# Reshaping a nanobody against the UPF0102 protein UZ05_CHB002000776

The starting design is a 117-residue nanobody that sits across helices, strands and the C-terminal tail of its target, the UPF0102 protein UZ05_CHB002000776 from the Bacteroidota/Chlorobiota group. All structures and binding effects here are computed, not measured.

Target: MNLGKRGEEIARKYFEELGFELAAENYRFERAETDLIVKDDSKKLIVFVEVKTRRNKKYGEPEESISEKKVQQLIKSAQGFVMMNPQYEDYEKRFDVASIMITGGKEELRHLENVI

Starting design: EVQLVESGGGLVQPGGSLRLSCVGSGRTDSILFMGWYRQAPGQEPEFLARITRNGYINYADSVKGRFTISRDLAKSTVYLQMDYLKPEDTAVYYCNALSSYYLGEAWGQGTQVTVSS

Backbone model:
Amino acid sequence: MNLGKRGEEIARKYFEELGFELAAENYRFERAETDLIVKDDSKKLIVFVEVKTRRNKKYGEPEESISEKKVQQLIKSAQGFVMMNPQYEDYEKRFDVASIMITGGKEELRHLENVI
Amino acid sequence: EVQLVESGGGLVQPGGSLRLSCVGSGRTDSILFMGWYRQAPGQEPEFLARITRNGYINYADSVKGRFTISRDLAKSTVYLQMDYLKPEDTAVYYCNALSSYYLGEAWGQGTQVTVSS
């Protein structure tokens, strides 16, 4: 299993343990991508998640931000998702990052909420 | 849905400062972020800064250390403090916002900033 697919599985499980349901994985709209889309119908909340997976912590890099190009991709794919799923029109929308470090059999996840 | 109005542009000498304001109106409770872009003639629009509902801030590398975004939540207003201005900062500056309804973007009409001696 490649590193990216493993990270997405870890992120999906993490959000399920928080009480979210899966709405989509690897969603694409007009070449724009969202790695993971989860929802909580009881809170009327939908969350668009960028999953970042790394094997090693680089020198002087405490945390990764998302690039402006990726921000625009997340917004575009999320707009497409909501257009195609009007039942979520009145849901609160949120954009999160799940940053996963996999080192020597150890998996650490950092969850950053509202990054957009 | 959301209307945005910028102000504060003008003519300034190199090395000077300006403070831009962007006032949101309408369904401001739905705003997820507010931010700033600029566009010089013949160039692509450039992202400058963004502040999210929860106060998370991002800057473009080109303006880090010179520009500061801030906000007044009670007035639904964001500011862009621009210091140490250079002729290369000459552009039309646009405020934008993303709202939760259809994840629609709103844009202001722009305010001209000219840095010249």

Numbering is sequential along each chain, not by an antibody scheme. The binder's CDR1 loop rests on target Ile75, Phe95 and Ile116. CDR2 covers the tail and forms salt bridges to target Glu68 and Glu92, while CDR3 lies against a surface that includes target Ala78, Gln79 and Lys93. The framework reaches target Glu68 and Gln72.

Each round swaps binder residues in the template, the best design so far, and is judged against it.

## Round 1: Arg53Asp/Leu98Phe

Arg53 forms a salt bridge with target Glu92, and Leu98 rests on target Ile75. Would Arg53Asp/Leu98Phe be expected to bind less well than the template?

Prediction: Yes, far less well, so the template stays. The variant cannot be placed reliably on the target. Aspartate may repel Glu92 and phenylalanine may crowd Ile75, but their effects cannot be separated.

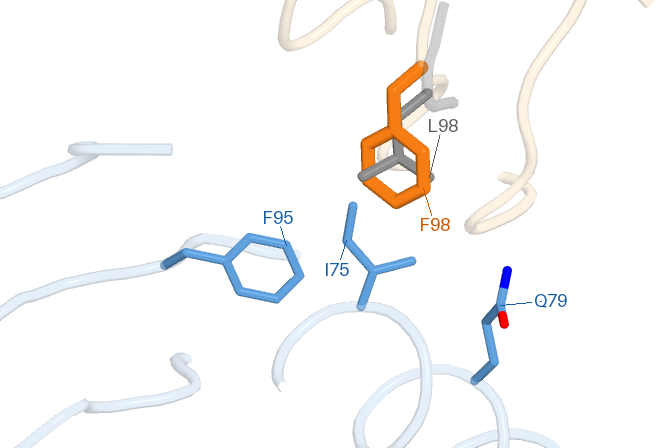
Leu98Phe is shown with target Ile75, Gln79 and Phe95, with the old side chain gray, the new one orange and target residues blue. Only one of the repeated predictions is pictured each time, with dashes for its possible hydrogen bonds; the description keeps to bonds found in a majority of the models.

## Round 2: Arg50Asn/Tyr56Gly/Ser100Gln

Arg50 pairs with target Glu68, Tyr56 lies against target Val115, and Ser100 grazes target Lys93. Gain, loss or no change from Arg50Asn/Tyr56Gly/Ser100Gln?

Prediction: A large loss, and the swaps are dropped. No dependable binding arrangement emerges. Removing both a positive charge and an aromatic ring could loosen CDR2, though the longer glutamine may also contribute.

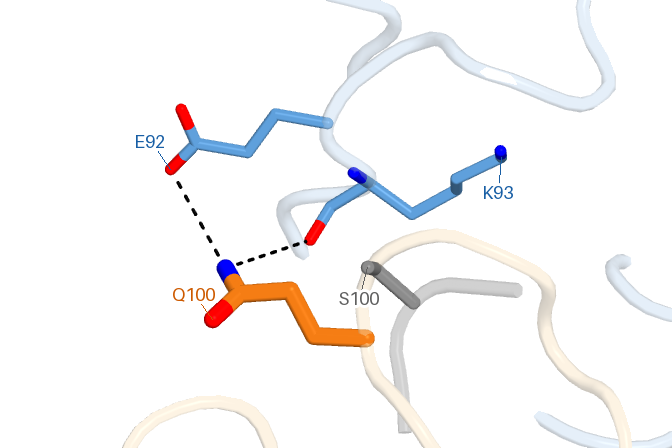
Ser100Gln is shown with target Glu92 and Lys93.

## Round 3: Thr52Val/Asn58Lys

Thr52 sits against target Val115 and Ile116, while Asn58 has no lasting contact. If Thr52Val/Asn58Lys were made, would you expect a stronger or weaker binder?

Prediction: Neither; it is comparable, and the template stays. Val52 keeps only the Ile116 contact, Lys58 hydrogen-bonds to the backbone of target Ile66, and binder Tyr56 loses its packing against Val115. The gain and the losses may cancel.

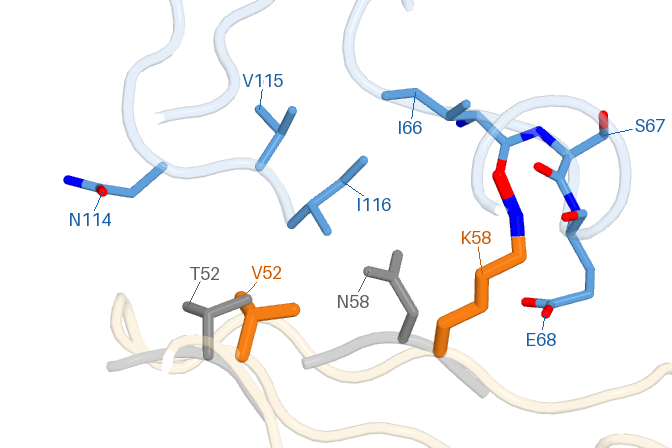
Thr52Val/Asn58Lys is shown with target Ile66, Glu68, Val115 and Ile116.

## Round 4: Tyr102Asp

Tyr102, in CDR3, leans on target Glu89. Should Tyr102Asp be carried forward?

Prediction: Yes; it seems to boost binding and joins the template. Asp102 makes no persistent contact, while binder Tyr56 gains packing against target Asn114. Shedding the bulky ring may let the binder settle differently, but the local contacts do not explain the gain.

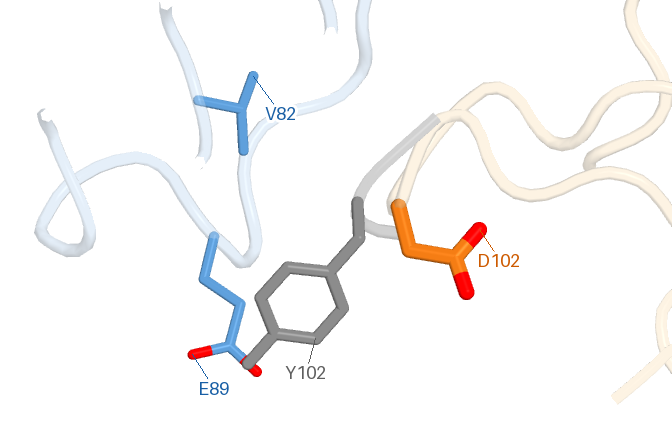
Tyr102Asp is shown with target Val82 and Glu89.

## Round 5: Leu32Met

Leu32, in CDR1, presses against target Phe95. Would Leu32Met be expected to bind less well than the template?

Prediction: Yes, less well, so leucine stays. Met32 keeps Phe95 and also reaches target Ile116, so the contacts do not account for the decline. A flexible methionine may cost more to hold in place than a branched leucine.

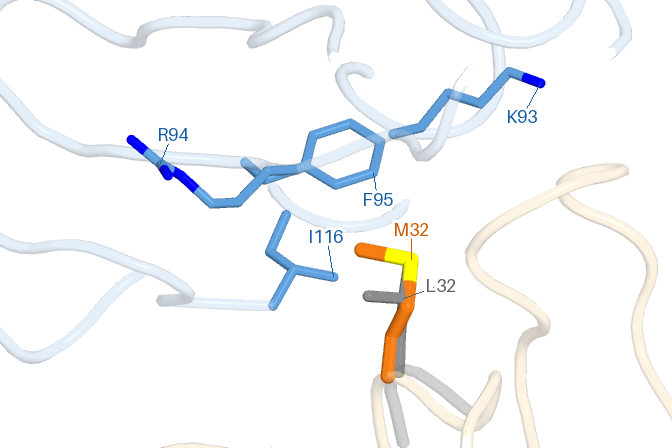
Leu32Met is shown with target Lys93, Arg94, Phe95 and Ile116.

## Round 6: Arg53Lys/Asn54Arg/Tyr56Asn

Arg53 pairs with target Glu92. Asn54 hydrogen-bonds to the backbone of target Glu113 and touches Asn114, while Tyr56 covers target Glu64, Asn114 and Val115. Gain, loss or no change from Arg53Lys/Asn54Arg/Tyr56Asn?

Prediction: A loss, and the template stands. Arg54 preserves the backbone bond, but Lys53 only brushes Glu92 and Asn56 hardly reaches Val115. Lysine may lack the reach and hydrogen-bonding geometry of arginine, although the missing tyrosine ring could matter as much.

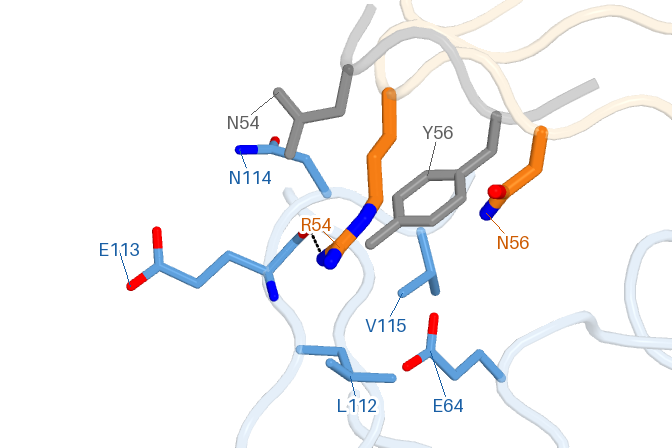
Asn54Arg/Tyr56Asn is shown with target Glu64, Glu113, Asn114 and Val115.

## Round 7: Arg50Ile

Arg50, in CDR2, forms a salt bridge with target Glu68 and lies against target Val71. If Arg50Ile were made, would you expect a stronger or weaker binder?

Prediction: Much weaker, so arginine stays. The variant's position on the target is uncertain. Isoleucine is hydrophobic enough for Val71 but cannot pair with Glu68, which suggests that this site needs a long, positive side chain. That also fits the variant carrying Asn50.

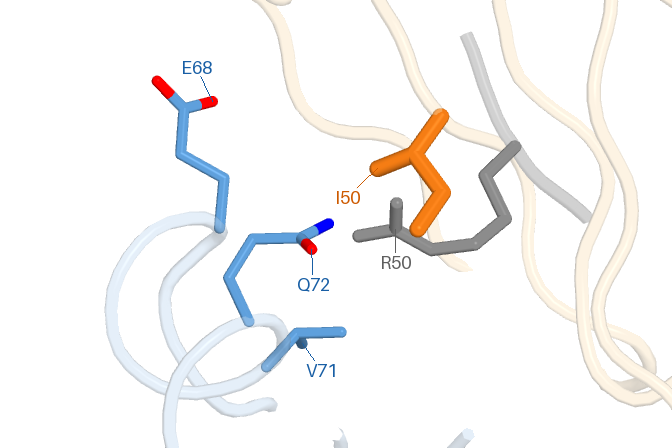
Arg50Ile is shown with target Glu68, Val71 and Gln72.

## Round 8: Thr52Asn/Tyr101Thr

Thr52 touches target Val115 and Ile116. Tyr101 spreads over target Asp90, Tyr91 and Glu92, and its backbone hydrogen-bonds to target Lys93. Should Thr52Asn/Tyr101Thr go into the template?

Prediction: Yes; binding seems to improve, and both swaps are kept. Asn52 hydrogen-bonds to the backbone of target Asn114 and Ile116 and still touches Ile116. Thr101 retains Asp90 and the Lys93 bond. Elsewhere in the binder, Ser100 gains a hydrogen bond to Glu92, Asn54 loses its bond to target Glu113, and Asp102 comes near the like-charged target Glu89.

The asparagine amide may suit the tail's backbone, and the smaller threonine may give Ser100 room, but neither swap is tested alone.

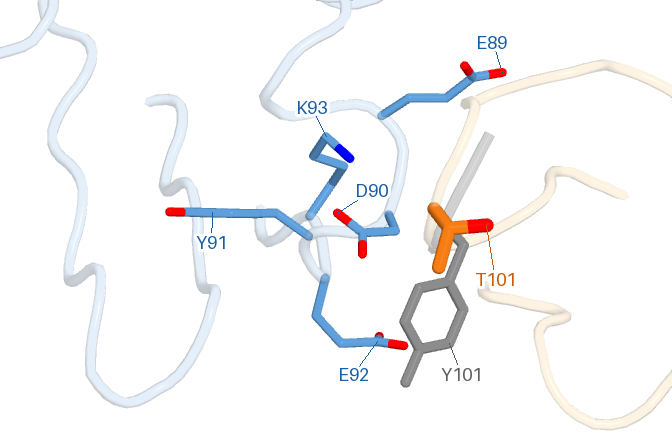
Tyr101Thr is shown with target Glu89, Asp90, Tyr91, Glu92 and Lys93.

## Round 9: Arg53Gln/Asp102Ile

Arg53 bridges to target Glu92, and Asp102 now touches target Glu89 despite their shared charge. Would Arg53Gln/Asp102Ile be expected to bind less well than the template?

Prediction: Yes, far less well, and neither swap is kept. Gln53 only skims target Asn114, and Ile102 scarcely meets target Glu89 and Lys93. Losing the salt bridge plausibly outweighs any relief from repulsion, though isoleucine may itself suit these charged surroundings poorly.

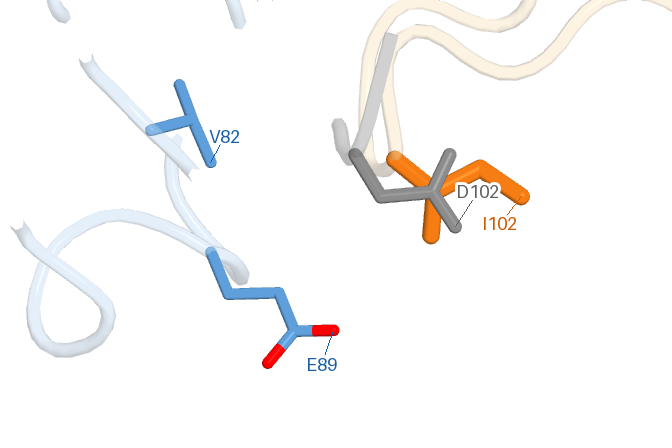
Asp102Ile is shown with target Val82 and Glu89.

## Round 10: Glu105Pro

Glu105, late in CDR3, makes only glancing contact with target Gln79. Gain, loss or no change from Glu105Pro?

Prediction: A large loss, so the template is unchanged. Pro105 grazes Gln79 too, and binder Asp102 no longer has its charge near target Glu89. These contacts do not explain the result. Proline restricts the backbone and lacks an amide hydrogen, so it may distort CDR3.

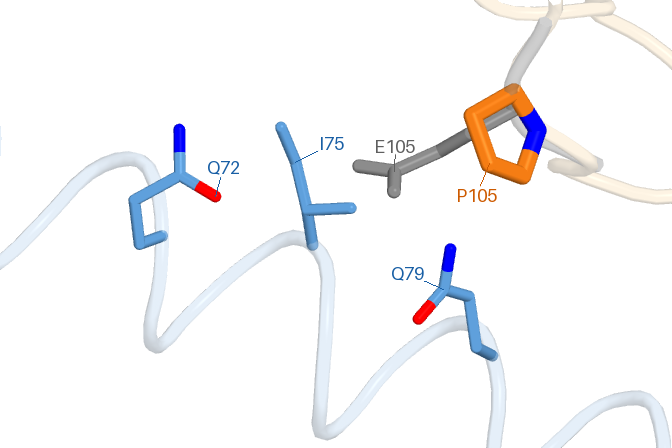
Glu105Pro is shown with target Gln72, Ile75 and Gln79.

## Round 11: Ser100Thr/Leu103Phe

Ser100 hydrogen-bonds to target Glu92 and pairs backbone to backbone with target Lys93. Leu103 nestles among target Ala78, Gln79, Lys93 and Phe95, with its backbone bonded to Gln79. If Ser100Thr/Leu103Phe were made, would you expect a stronger or weaker binder?

Prediction: Much weaker, and the swaps are discarded. The modelled complex is too uncertain to show new contacts. Both swaps add bulk at closely fitted positions, so either could push CDR3 out of place.

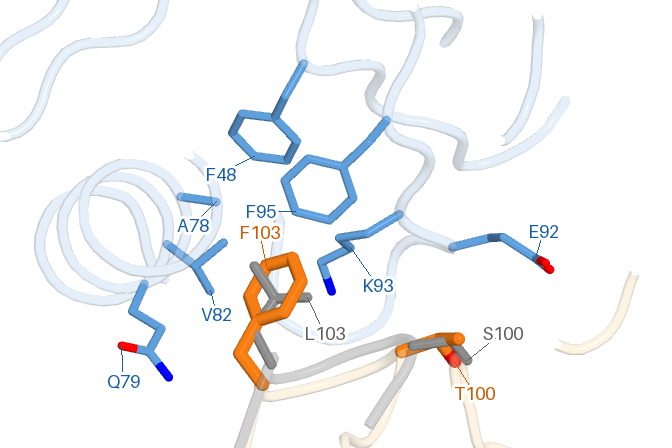
Ser100Thr/Leu103Phe is shown with target Phe48, Ala78, Gln79, Glu92, Lys93 and Phe95.

## Round 12: Ser100Tyr

Ser100 holds target Glu92 through its hydroxyl and target Lys93 through its backbone. Should Ser100Tyr be carried forward?

Prediction: No; it seems to undermine binding severely. Tyr100 rests against Glu92 but makes neither hydrogen bond, and the charge of binder Asp102 is no longer close to target Glu89. The ring probably puts the hydroxyl out of position and holds the backbones apart.

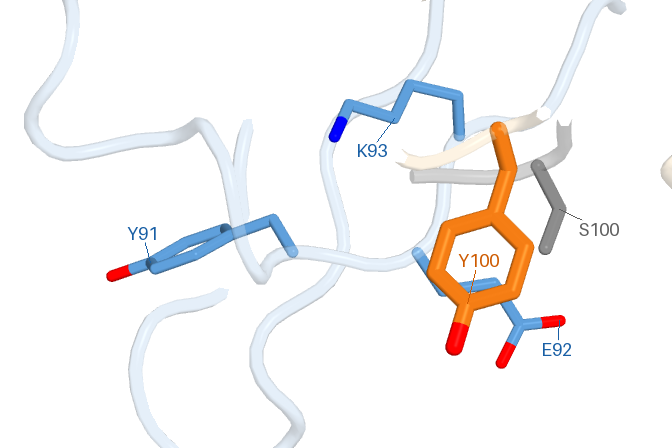
Ser100Tyr is shown with target Tyr91, Glu92 and Lys93.

## Round 13: Phe33Tyr

Phe33, in CDR1, lies on target Ile75 and Ile116. Would Phe33Tyr be expected to bind less well than the template?

Prediction: No, about as well, and the template keeps phenylalanine. Tyr33 touches the same isoleucines, which suggests that the ring does the work and the hydroxyl adds little.

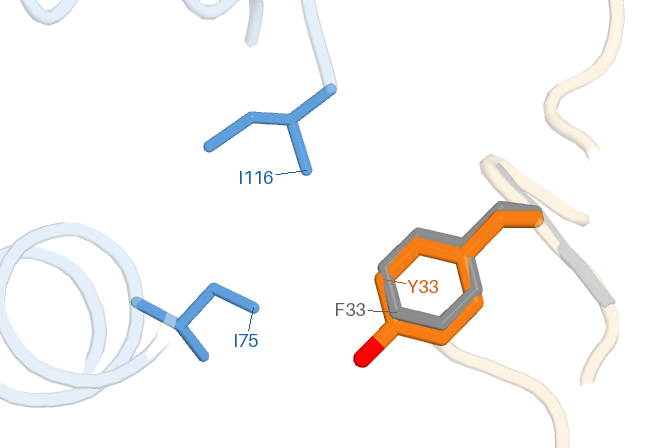
Phe33Tyr is shown with target Ile75 and Ile116.

## Round 14: Ser30Phe/Tyr56Arg/Glu105Phe

Ser30, in CDR1, has no stable contact. Tyr56 now only brushes target Glu113 and Asn114, and Glu105 grazes target Gln79. Gain, loss or no change from Ser30Phe/Tyr56Arg/Glu105Phe?

Prediction: A gain, and all three swaps enter the template. Phe30 hardly reaches target Glu92, Arg56 lies against target Val115, and Phe105 settles on target Ile75. Better coverage of these hydrophobic residues may help, as may a more positive binder facing an acidic surface. No single swap can take the credit.

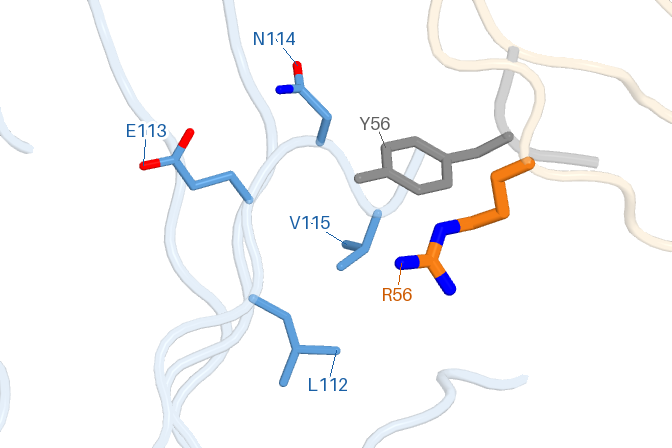
Tyr56Arg is shown with target Leu112, Glu113, Asn114 and Val115.

## Round 15: Arg56Lys

Arg56, in CDR2, rests on target Val115. If Arg56Lys were made, would you expect a stronger or weaker binder?

Prediction: Neither; it is comparable, and arginine stays. Lys56 makes the same contact, so either long, positive side chain seems to serve here.

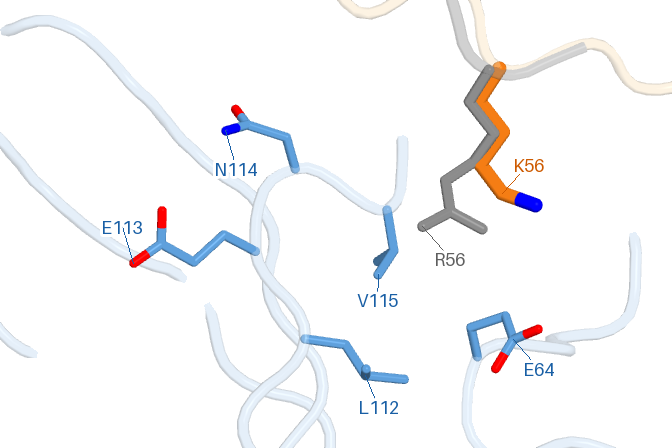
Arg56Lys is shown with target Glu64, Glu113, Asn114 and Val115.

## Round 16: Phe33Ile/Ser100Pro/Phe105Leu

Phe33 covers target Ile75 and Ile116, Ser100 bonds to target Glu92 and Lys93, and Phe105 also touches Ile75. Should Phe33Ile/Ser100Pro/Phe105Leu go into the template?

Prediction: No; binding seems to fall sharply. Ile33 keeps only Ile116, Pro100 keeps only the backbone bond to Lys93, and Leu105 merely skims target Gln79. Binder Arg53 gains packing against Glu92, but Leu32 parts from target Phe95, Arg56 parts from target Val115, and Asn52 loses its bond to Ile116. Taking both rings off Ile75 and removing the serine hydroxyl may together unsettle the wider interface.

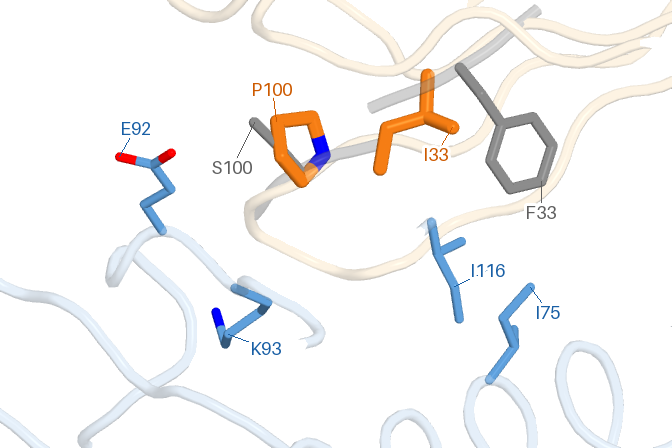
Phe33Ile/Ser100Pro is shown with target Ile75, Glu92, Lys93 and Ile116.

## The resulting design

The best design is the template from round 14, which carries Ser30Phe/Thr52Asn/Tyr56Arg/Tyr101Thr/Tyr102Asp/Glu105Phe. It is predicted to bind far better than the starting design, and its interface is modelled with confidence.

Final design: EVQLVESGGGLVQPGGSLRLSCVGSGRTDFILFMGWYRQAPGQEPEFLARINRNGRINYADSVKGRFTISRDLAKSTVYLQMDYLKPEDTAVYYCNALSSTDLGFAWGQGTQVTVSS

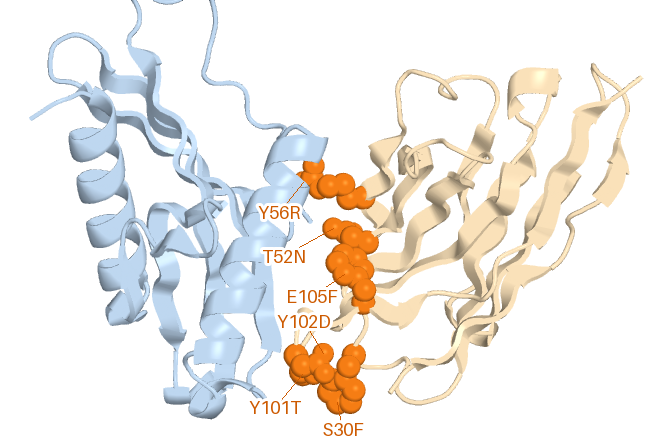
The whole final complex is shown with the target pale blue, the binder pale orange and the side chains that differ from the start as orange spheres.

## What does this target want from a binder?

The predictions favor arginine at binder positions 50 and 53, paired with target Glu68 and Glu92. The evidence is more direct for Arg50, since Arg53 is only ever swapped alongside other residues.

They also favor hydrophobic cover: Leu32 on target Phe95, Leu103 among target Ala78, Gln79, Lys93 and Phe95, and Leu98 with aromatic rings at 33 and 105 around target Ile75. Position 33 accepts phenylalanine or tyrosine, and position 56 accepts arginine or lysine against target Val115.

Along the target's strand and tail, small polar side chains are preferred. Ser100 bonds to target Glu92 and Lys93, and Asn52, introduced together with Thr101, bonds to the tail's backbone. Aspartate fares better than tyrosine at 102, for no clear reason.

The predictions argue against isoleucine at 50, methionine at 32, tyrosine at 100 and proline at 105. Combined swaps also cast doubt on any replacement of Arg53 or Ser100, and on enlarging Leu98 or Leu103.